# Designing a minibinder against a rubrerythrin diiron-binding domain

The target was a rubrerythrin diiron-binding domain-containing protein from Synergistales.

Target sequence: MELERKILEFALKMEKEARDFYLSAKNRVSNPNTKLLIDYLADWELSHCKFIEDQLNKIKSTGKWDTYAATEMDEETAQEILRKPWVEEELQTSLIADVSDISVLRMALSLERDFNNFYTKASQKIDQPDGKKVLNKLAGWEAEHMRIIDEQIKEMHRDFMAEMGFEPF

Starting binder: SEEEKKAREEVEIALKNYGGENRKIMLEALKELILASIPSLKNDEEFLNEIAEFLLDFIEFAFEEGKSDEETLKLVFKLFDKIKEQYQ

The predicted pose of the binder on its target:
């Protein structure tokens, strides 16, 4: 179980750094929907930290993985957050601010992709079926984060395209 | 200006050739346009890169939406003109 503990300890460090990134980035983001998404990402990475800590404790005390651990926010809830933003009636941001917001979202997307790759590769390196199950669950959560971030970027670009005075394409 | 006009022509050429693995060429052309129009960004490489990446993401989005090269070019230049306006 030494490899497995090292994987989870590194994962915990990654998730903590990701949460710190999101908390810092939240103060540099202006679009309300982007700010809300960054808040959710920070909370989701905190929940990943707790999940990983519980796995580490279970492995240390019992030598076994916990495959019944808590689930992430479901896809329907995440879609509701993005499709019906919790917005003020006036959603006018400067284009300069939107440049920076998308830059933060691109960094977030890259970070989540690295996490998905890490968990996927880690699951392939271990032999334990239960450990593979737990690591693939983490990989799936990071893949869902990527999808949500990508959709926000696309929504902002749709708004830019419409604003350029162009309805039919 | 002559510099900006030349940079816009280079973006047009890069965009027409944009397919597959020309991302770096497209980013360089966009950076040259930005610097020709907003020379002060020479001293803010991070924000220069952010604007270039933003415009390239928009180009890729426009292609995914089925826009032609010519349509995409018009949209990108309108978007850039608004960024330039607000930067000042």
């Amino acid at each position: 179980m030494e490899l497995e503990r090292k994987i989870l300890e590194f994962a915990l460090k990654m998730e903590k750094e990701a949460r710190d990134f999101y908390l810092s980035a939240k103060n540099r983001v202006s679009n309300p929907n982007t700010k809300l998404l960054i808040d959710y990402l920070a909370d989701w990475e905190l929940s990943h930290c707790k999940f990983i800590e519980d796995q580490l404790n279970k492995i240390k005390s019992t030598g076994k993985w916990d495959t019944y651990a808590a689930t992430e926010m479901d896809e329907e809830t995440a879609q509701e957050i993005l499709r019906k933003p919790w917005v003020e009636e006036e959603l006018q941001t400067s284009l300069i601010a939107d440049v920076s917001d998308i830059s933060v979202l691109r960094m977030a997307l890259s970070l989540e992709r690295d996490f998905n790759n890490f968990y996927t590769k880690a699951s392939q390196k271990i032999d334990q079926p239960d450990g593979k199950k737990v690591l693939n669950k983490l990989a799936g959560w990071e893949a869902e984060h990527m999808r949500i971030i990508d959709e926000q970027i696309k929504e902002m670009h749709r708004d830019f395209m419409a604003e350029m005075g162009f309805e039919p394409f | 200006s002559e510099e900006e006009k030349k940079a816009r022509e280079e973006v047009e050429i890069a965009l027409k050739n944009y397919g597959g693995e020309n991302r770096k060429i497209m980013l360089e052309a966009l950076k040259e346009l930005i610097l020709a129009s907003i020379p002060s960004l020479k001293n803010d490489e991070e924000f220069l890169n952010e604007i270039a990446e933003f415009l390239l993401d928009f180009i890729e989005f426009a292609f995914e939406e089925g826009k032609s090269d010519e349509e995409t070019l018009k949209l990108v230049f309108k978007l850039f003109d608004k960024i330039k306006e607000q930067y000042q």

Every structure and outcome here came from computational prediction, and none was measured in a laboratory.

## L75K and Y87F

With the binder mutations L75K and Y87F, predicted binding was weaker than for the starting design, which remained the current lead. Binder Leu75 had rested against target Met161 and Phe166. In a shifted pose, the lysine kept Phe166 but left Met161 for the target loop, touching Pro168 and Phe169 and hydrogen bonding to the Glu167 backbone. Binder Phe87 lost the tyrosine's contact with target Ile96. Either loss of hydrophobic packing could have been responsible.

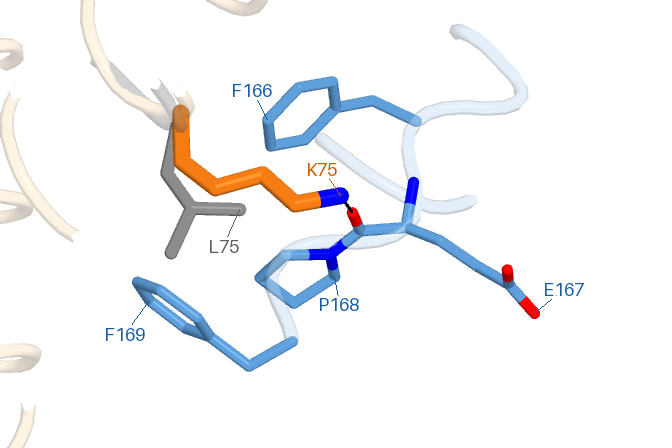
L75K beside target Phe166, Glu167, Pro168 and Phe169, with the old side chain in gray, the new one in orange and target residues in blue. Here and below, any dashes link polar atoms that lie close in one sampled model; a bond that most other predictions lack is treated as absent in the text.

## R23W and D57E

The mutant carrying R23W and D57E matched the current lead in silico and was not kept. Binder Arg23 had sat near the like charge of target Arg106, whereas the tryptophan made no lasting contact. Binder Glu57 preserved the aspartate's salt bridge to Arg106, suggesting that this pairing could accommodate either length of acidic side chain.

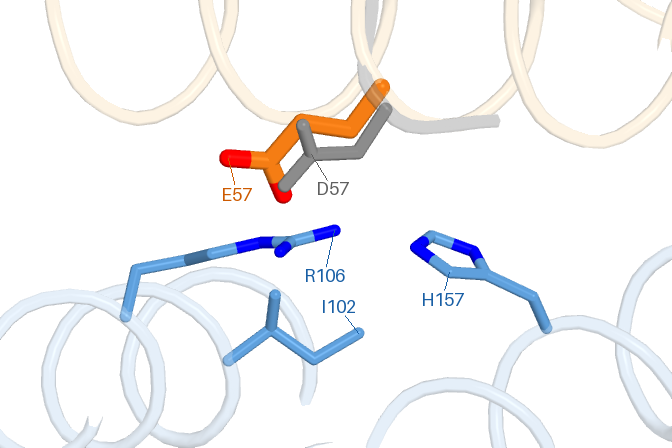
D57E with target Ile102, Arg106 and His157.

## R23G, E65H and K67Y

The predicted effect of R23G, E65H and K67Y was negative, so they were dropped. Binder Glu65 and Lys67 had only grazed the target. Their replacements both reached target Phe169, and the tyrosine also lay against Met161 and Phe166. Meanwhile, binder Phe61 lost target Lys154 and Arg158, and binder Gly23, which made no contact, may have destabilized its helix. New contacts at the edge did not guarantee a better interface.

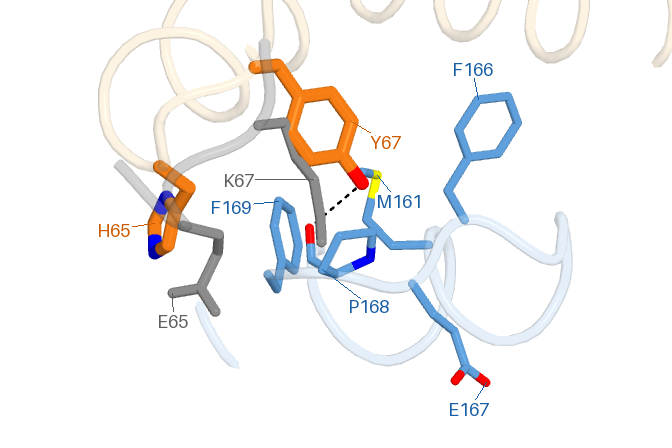
K67Y and E65H near target Met161, Phe166 and Phe169.

## D57T, K78E and L79R

Combining D57T, K78E and L79R gave a mutant that underperformed in silico and was discarded. In the current lead, binder Asp57 paired with target Arg106, binder Lys78 hydrogen bonded to the backbone of target Met164, and binder Leu79 touched target Leu95 and Met164. The mutant could not be placed reliably, so its contacts were unknown. Threonine cannot form a salt bridge, which offered one possible explanation.

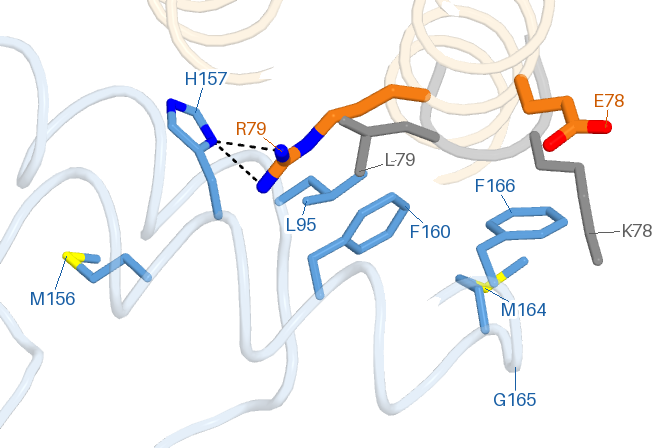
L79R and K78E with target Leu95, Phe160 and Met164.

## K67F and V76L

Predicted binding was essentially unchanged by K67F and V76L, and neither was carried forward. Binder Phe67 settled against target Met161 and Phe169, which the lysine had merely brushed, while binder position 76 stayed out of the interface. Binder Phe58 lost its contact with target Phe160, perhaps cancelling any gain.

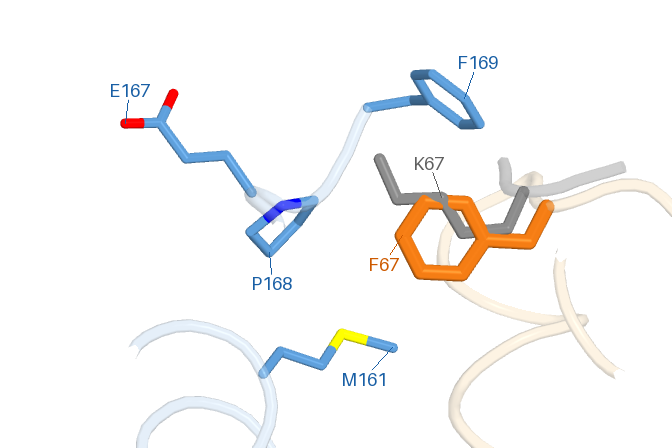
K67F beside target Met161, Glu167, Pro168 and Phe169.

## R23Q, D57V and Y87H

Together, R23Q, D57V and Y87H were expected to reduce affinity sharply, and the current lead stood. No dependable pose emerged. Valine could not reproduce the salt bridge from binder Asp57 to target Arg106, and histidine may have covered target Ile96 less well than binder Tyr87 had. Removing binder Arg23 from the vicinity of Arg106 evidently did not compensate.

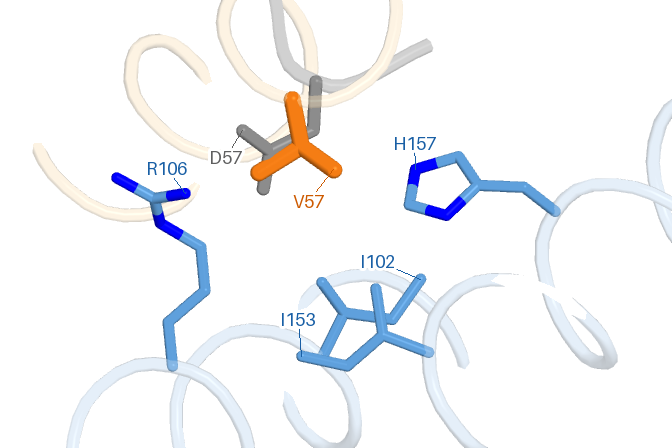
D57V among target Ile102, Arg106, Ile153 and His157.

## K74E and L75K

The modelled interface deteriorated with K74E and L75K, and both were set aside. Binder position 74 had no stable contact before or after. Binder Lys75 retained target Phe166 but lost Met161, and binder Phe58 came away from target His157. Both mutants containing L75K had now lost ground, hinting that this hydrophobic patch preferred leucine, although the mutation was never tested alone.

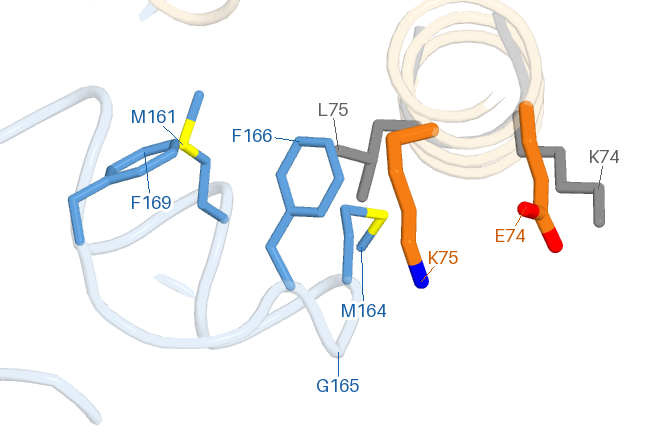
L75K and K74E near target Met161, Met164, Phe166 and Phe169.

## E50D, F61K and K67L

Predicted binding became much weaker with E50D, F61K and K67L, so this mutant was rejected. It had no trustworthy pose, leaving only the old contacts to interpret. Binder Phe61 had lain across target Lys154, His157, Arg158 and Met161. A lysine there removed a broad nonpolar ring and presumably brought positive charge toward basic neighbours. Shortening binder Glu50 may also have broken its hydrogen bond to target Ser103, whereas binder Lys67 had little contact to lose.

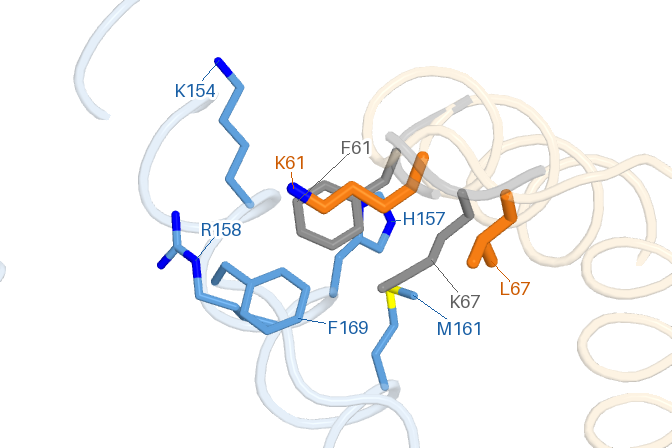
F61K and K67L with target Lys154, His157, Arg158, Met161 and Phe169.

## R23G, E53R and K78F

The mutations R23G, E53R and K78F had a strongly negative predicted effect and were not retained. Binder Glu53 had formed a salt bridge with target Arg106, so arginine plausibly turned attraction into repulsion. The other mutations put a flexible glycine in a binder helix and replaced the lysine that touched target Met164. With the mutant's placement uncertain, these explanations remained tentative.

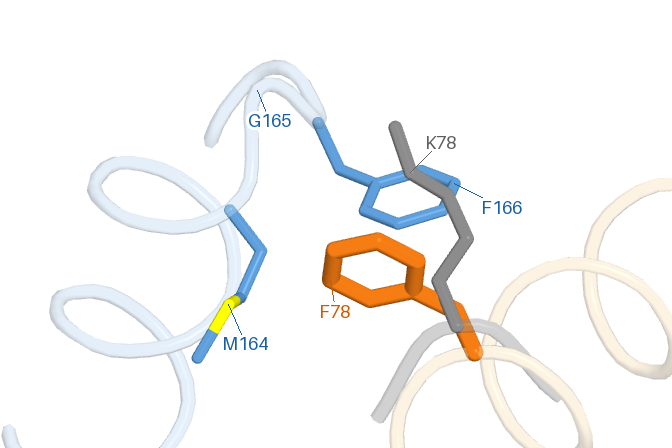
K78F beside target Met164, Gly165 and Phe166.

## F54Y and Q86E

With F54Y and Q86E, predicted binding was stronger, and this mutant became the current lead. Binder Phe54 had contacted target Leu95, Val99, Ile102 and Phe160. The tyrosine kept Val99 and Ile102 but exchanged the others for Asp98 and His157, a partly polar setting that may have suited its hydroxyl.

Binder Glu86 kept the glutamine's hydrogen bonds to the backbone of target Leu95 and Ile96 and also bonded to Ser94. A carboxylate is generally a good partner for the exposed backbone amides at the start of a helix. Elsewhere, binder Asp57 gained a hydrogen bond to target His157. Because the mutations arrived together, neither could be credited alone.

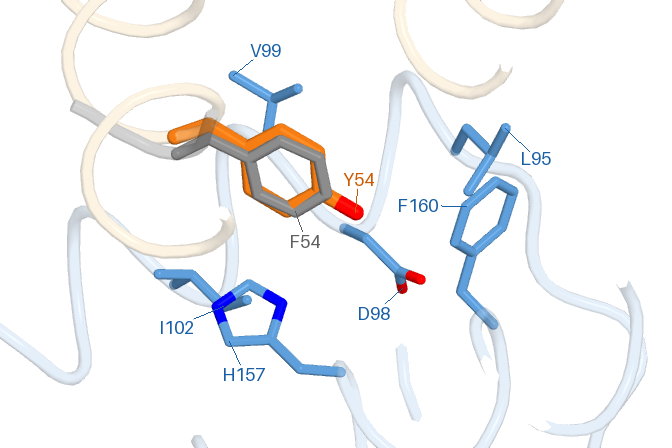
F54Y among target Leu95, Asp98, Val99, Ile102, His157 and Phe160.

## Y54M, K78Y and Y87W

Adding Y54M, K78Y and Y87W made the modelled interface deteriorate markedly, and the current lead was kept. Binder Met54 still touched target Val99, Ile102 and His157 but lost Asp98. Binder Trp87 only skimmed target Ile96, where the tyrosine had rested. Binder Tyr78 kept target Met164 and added Phe160, while binder Lys82 lost Met164. Removing the ring at position 54 or enlarging the one at 87 may have spoiled the fit.

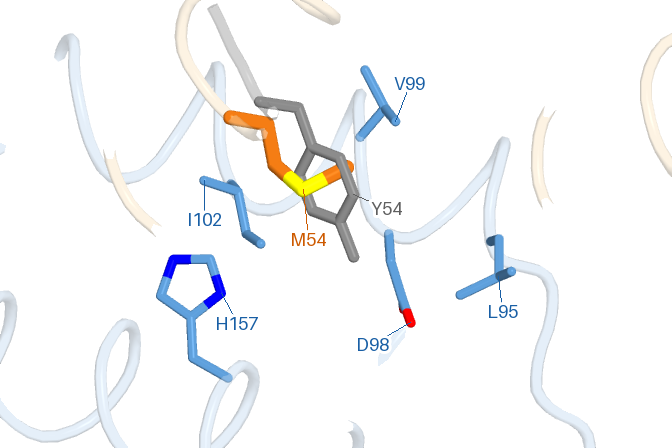
Y54M with target Leu95, Asp98, Val99, Ile102 and His157.

## E46K, K67L and L79K

The mutant with E46K, K67L and L79K outperformed the current lead in silico and replaced it. The contacts did not readily explain why. Binder Lys46 approached the like charge of target Arg28, where the glutamate had made no contact, and binder Leu67 kept target Met161 but lost Phe166. Binder Lys79 touched target Leu95 and Phe160 as the leucine had, probably through its hydrocarbon stem. A small rearrangement may have helped, since binder Ile51 now reached target Val99 and binder Leu75 reached target Phe160.

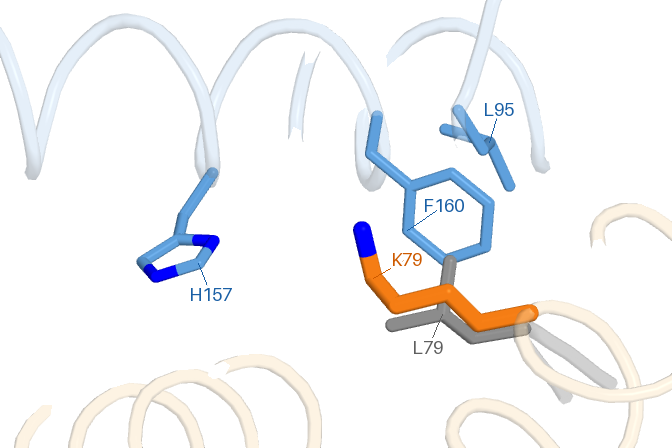
L79K near target Leu95, His157 and Phe160.

## E50K and F58I

Introducing E50K and F58I was expected to reduce affinity greatly, and neither was adopted. Binder Phe58 had nestled against target His157, Phe160 and Met161, but the smaller isoleucine scarcely reached His157, probably leaving a gap. Binder Lys50 stayed against target Ser103 without the glutamate's hydrogen bond. Either change could have accounted for the decline.

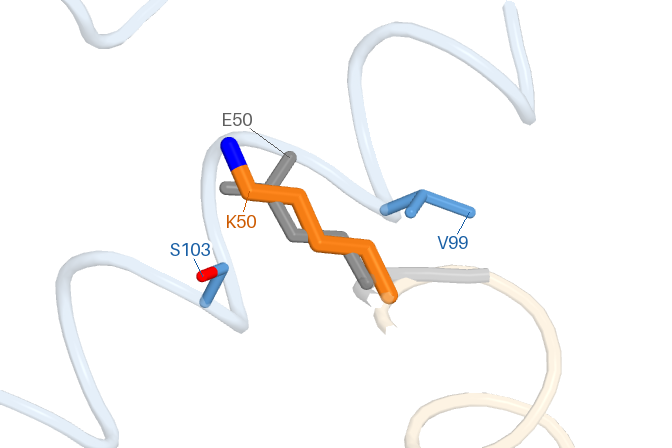
E50K beside target Val99 and Ser103.

## L15I, K24P and F63L

The predicted effect of L15I, K24P and F63L was positive, making this mutant the current lead. None of these binder positions engaged the target before or after, so contacts offered no explanation. The mutations may have adjusted how the binder's own helices fitted together. Proline usually disrupts helices, and its individual effect here was unknown.

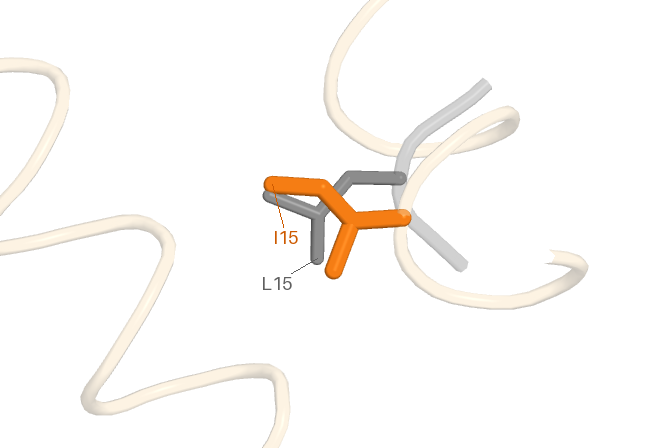
L15I in the binder, with no target residue near enough to be drawn.

## E50D, D57V and E71Q

Predicted binding was far weaker after E50D, D57V and E71Q, which were discarded. Binder Val57 still touched target Arg106 but lost both the aspartate's salt bridge to it and the hydrogen bond to target His157. Binder Asp50 hydrogen bonded to target Ser103 but lacked the salt bridge to Arg28 that the longer glutamate made in the current lead. Binder position 71 touched target Phe166 either way. The lost charge pairs were the likeliest cause, consistent with the earlier mutants containing E50D or D57V.

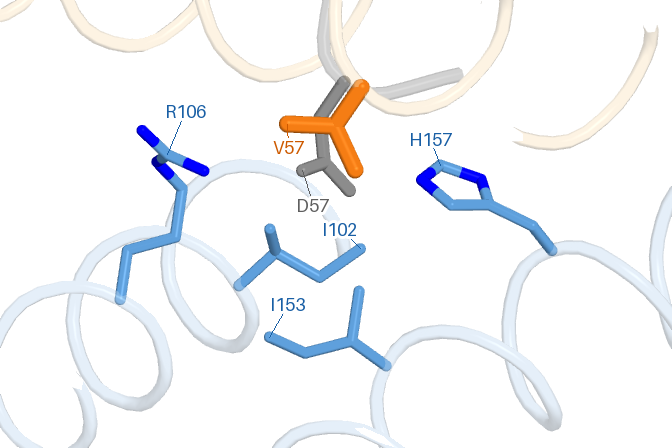
D57V with target Ile102, Arg106, Ile153 and His157.

## F61E and E86A

The mutant bearing F61E and E86A underperformed by a wide margin in silico, leaving the current lead in place. Binder Glu61 kept target Lys154 and His157 but lost the ring's contacts with Arg158 and Met161. Binder Ala86 gave up the hydrogen bonds to target Ser94, Leu95 and Ile96. Both charges tried at binder position 61 had accompanied large declines, suggesting a need for nonpolar surface, although neither was tested alone.

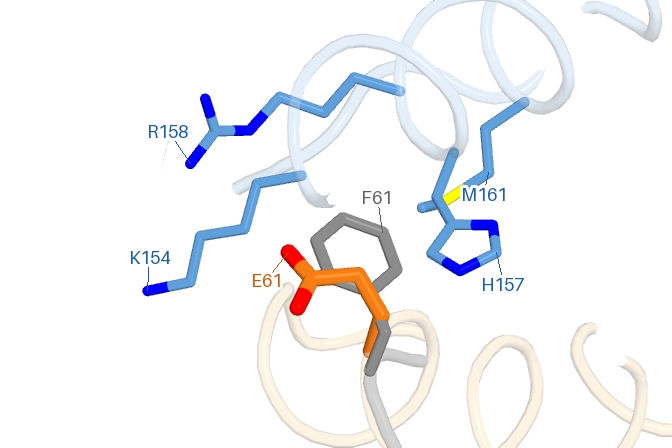
F61E beside target Lys154, His157, Arg158 and Met161.

## The final design

The best design overall carried L15I, K24P, E46K, F54Y, F63L, K67L, L79K and Q86E. Its predicted binding was much stronger than that of the starting design, and its interface was modelled with confidence.

Final binder: SEEEKKAREEVEIAIKNYGGENRPIMLEALKELILASIPSLKNDEKFLNEIAEYLLDFIEFALEEGLSDEETLKLVFKKFDKIKEEYQ

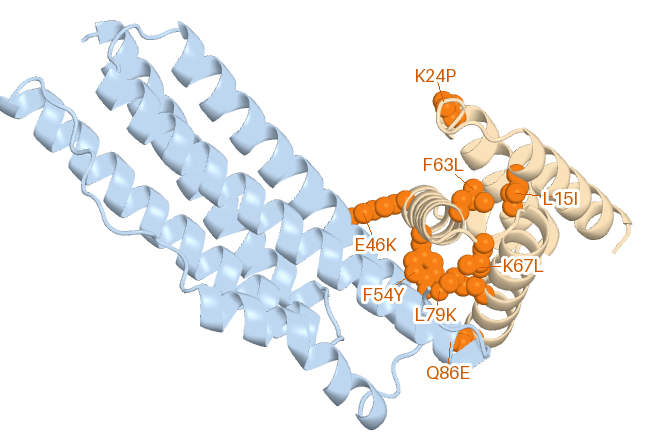
The whole final complex, with the target in pale blue, the binder in pale orange and side chains that differ from the start as orange spheres.

## What this target wants from a binder

The predictions favored an interface carried by the binder's fourth and fifth helices, with aromatic rings at its centre. Binder Tyr54 covered target Asp98, Val99 and Ile102, while binder Phe58 and Phe61 lined the target helix from Lys154 to Met161. Binder Leu67 and Leu75 extended this nonpolar surface toward target Met164, Phe166 and Phe169, and binder Ile83 and Tyr87 met target Leu95 and Ile96. Lysines at binder positions 78, 79 and 82 also supplied packing.

Around this centre, the predictions favored acidic side chains with specific partners: binder Glu50 for target Arg28, binder Asp57 for target Arg106 and His157, and binder Glu86 for target Ser94 and the adjoining backbone. Glutamate also appeared acceptable at position 57.

The disfavored designs removed the binder's rings at 54, 58 or 61, lost the acid at 53, 57 or 86, shortened Glu50 or reversed its charge, placed lysine at 75, or replaced Tyr87. Since every mutant combined mutations, these warnings remained inferences. Overall, the predictions favored preserving the aromatic centre and its acidic neighbours over adding bulky rings at the edge.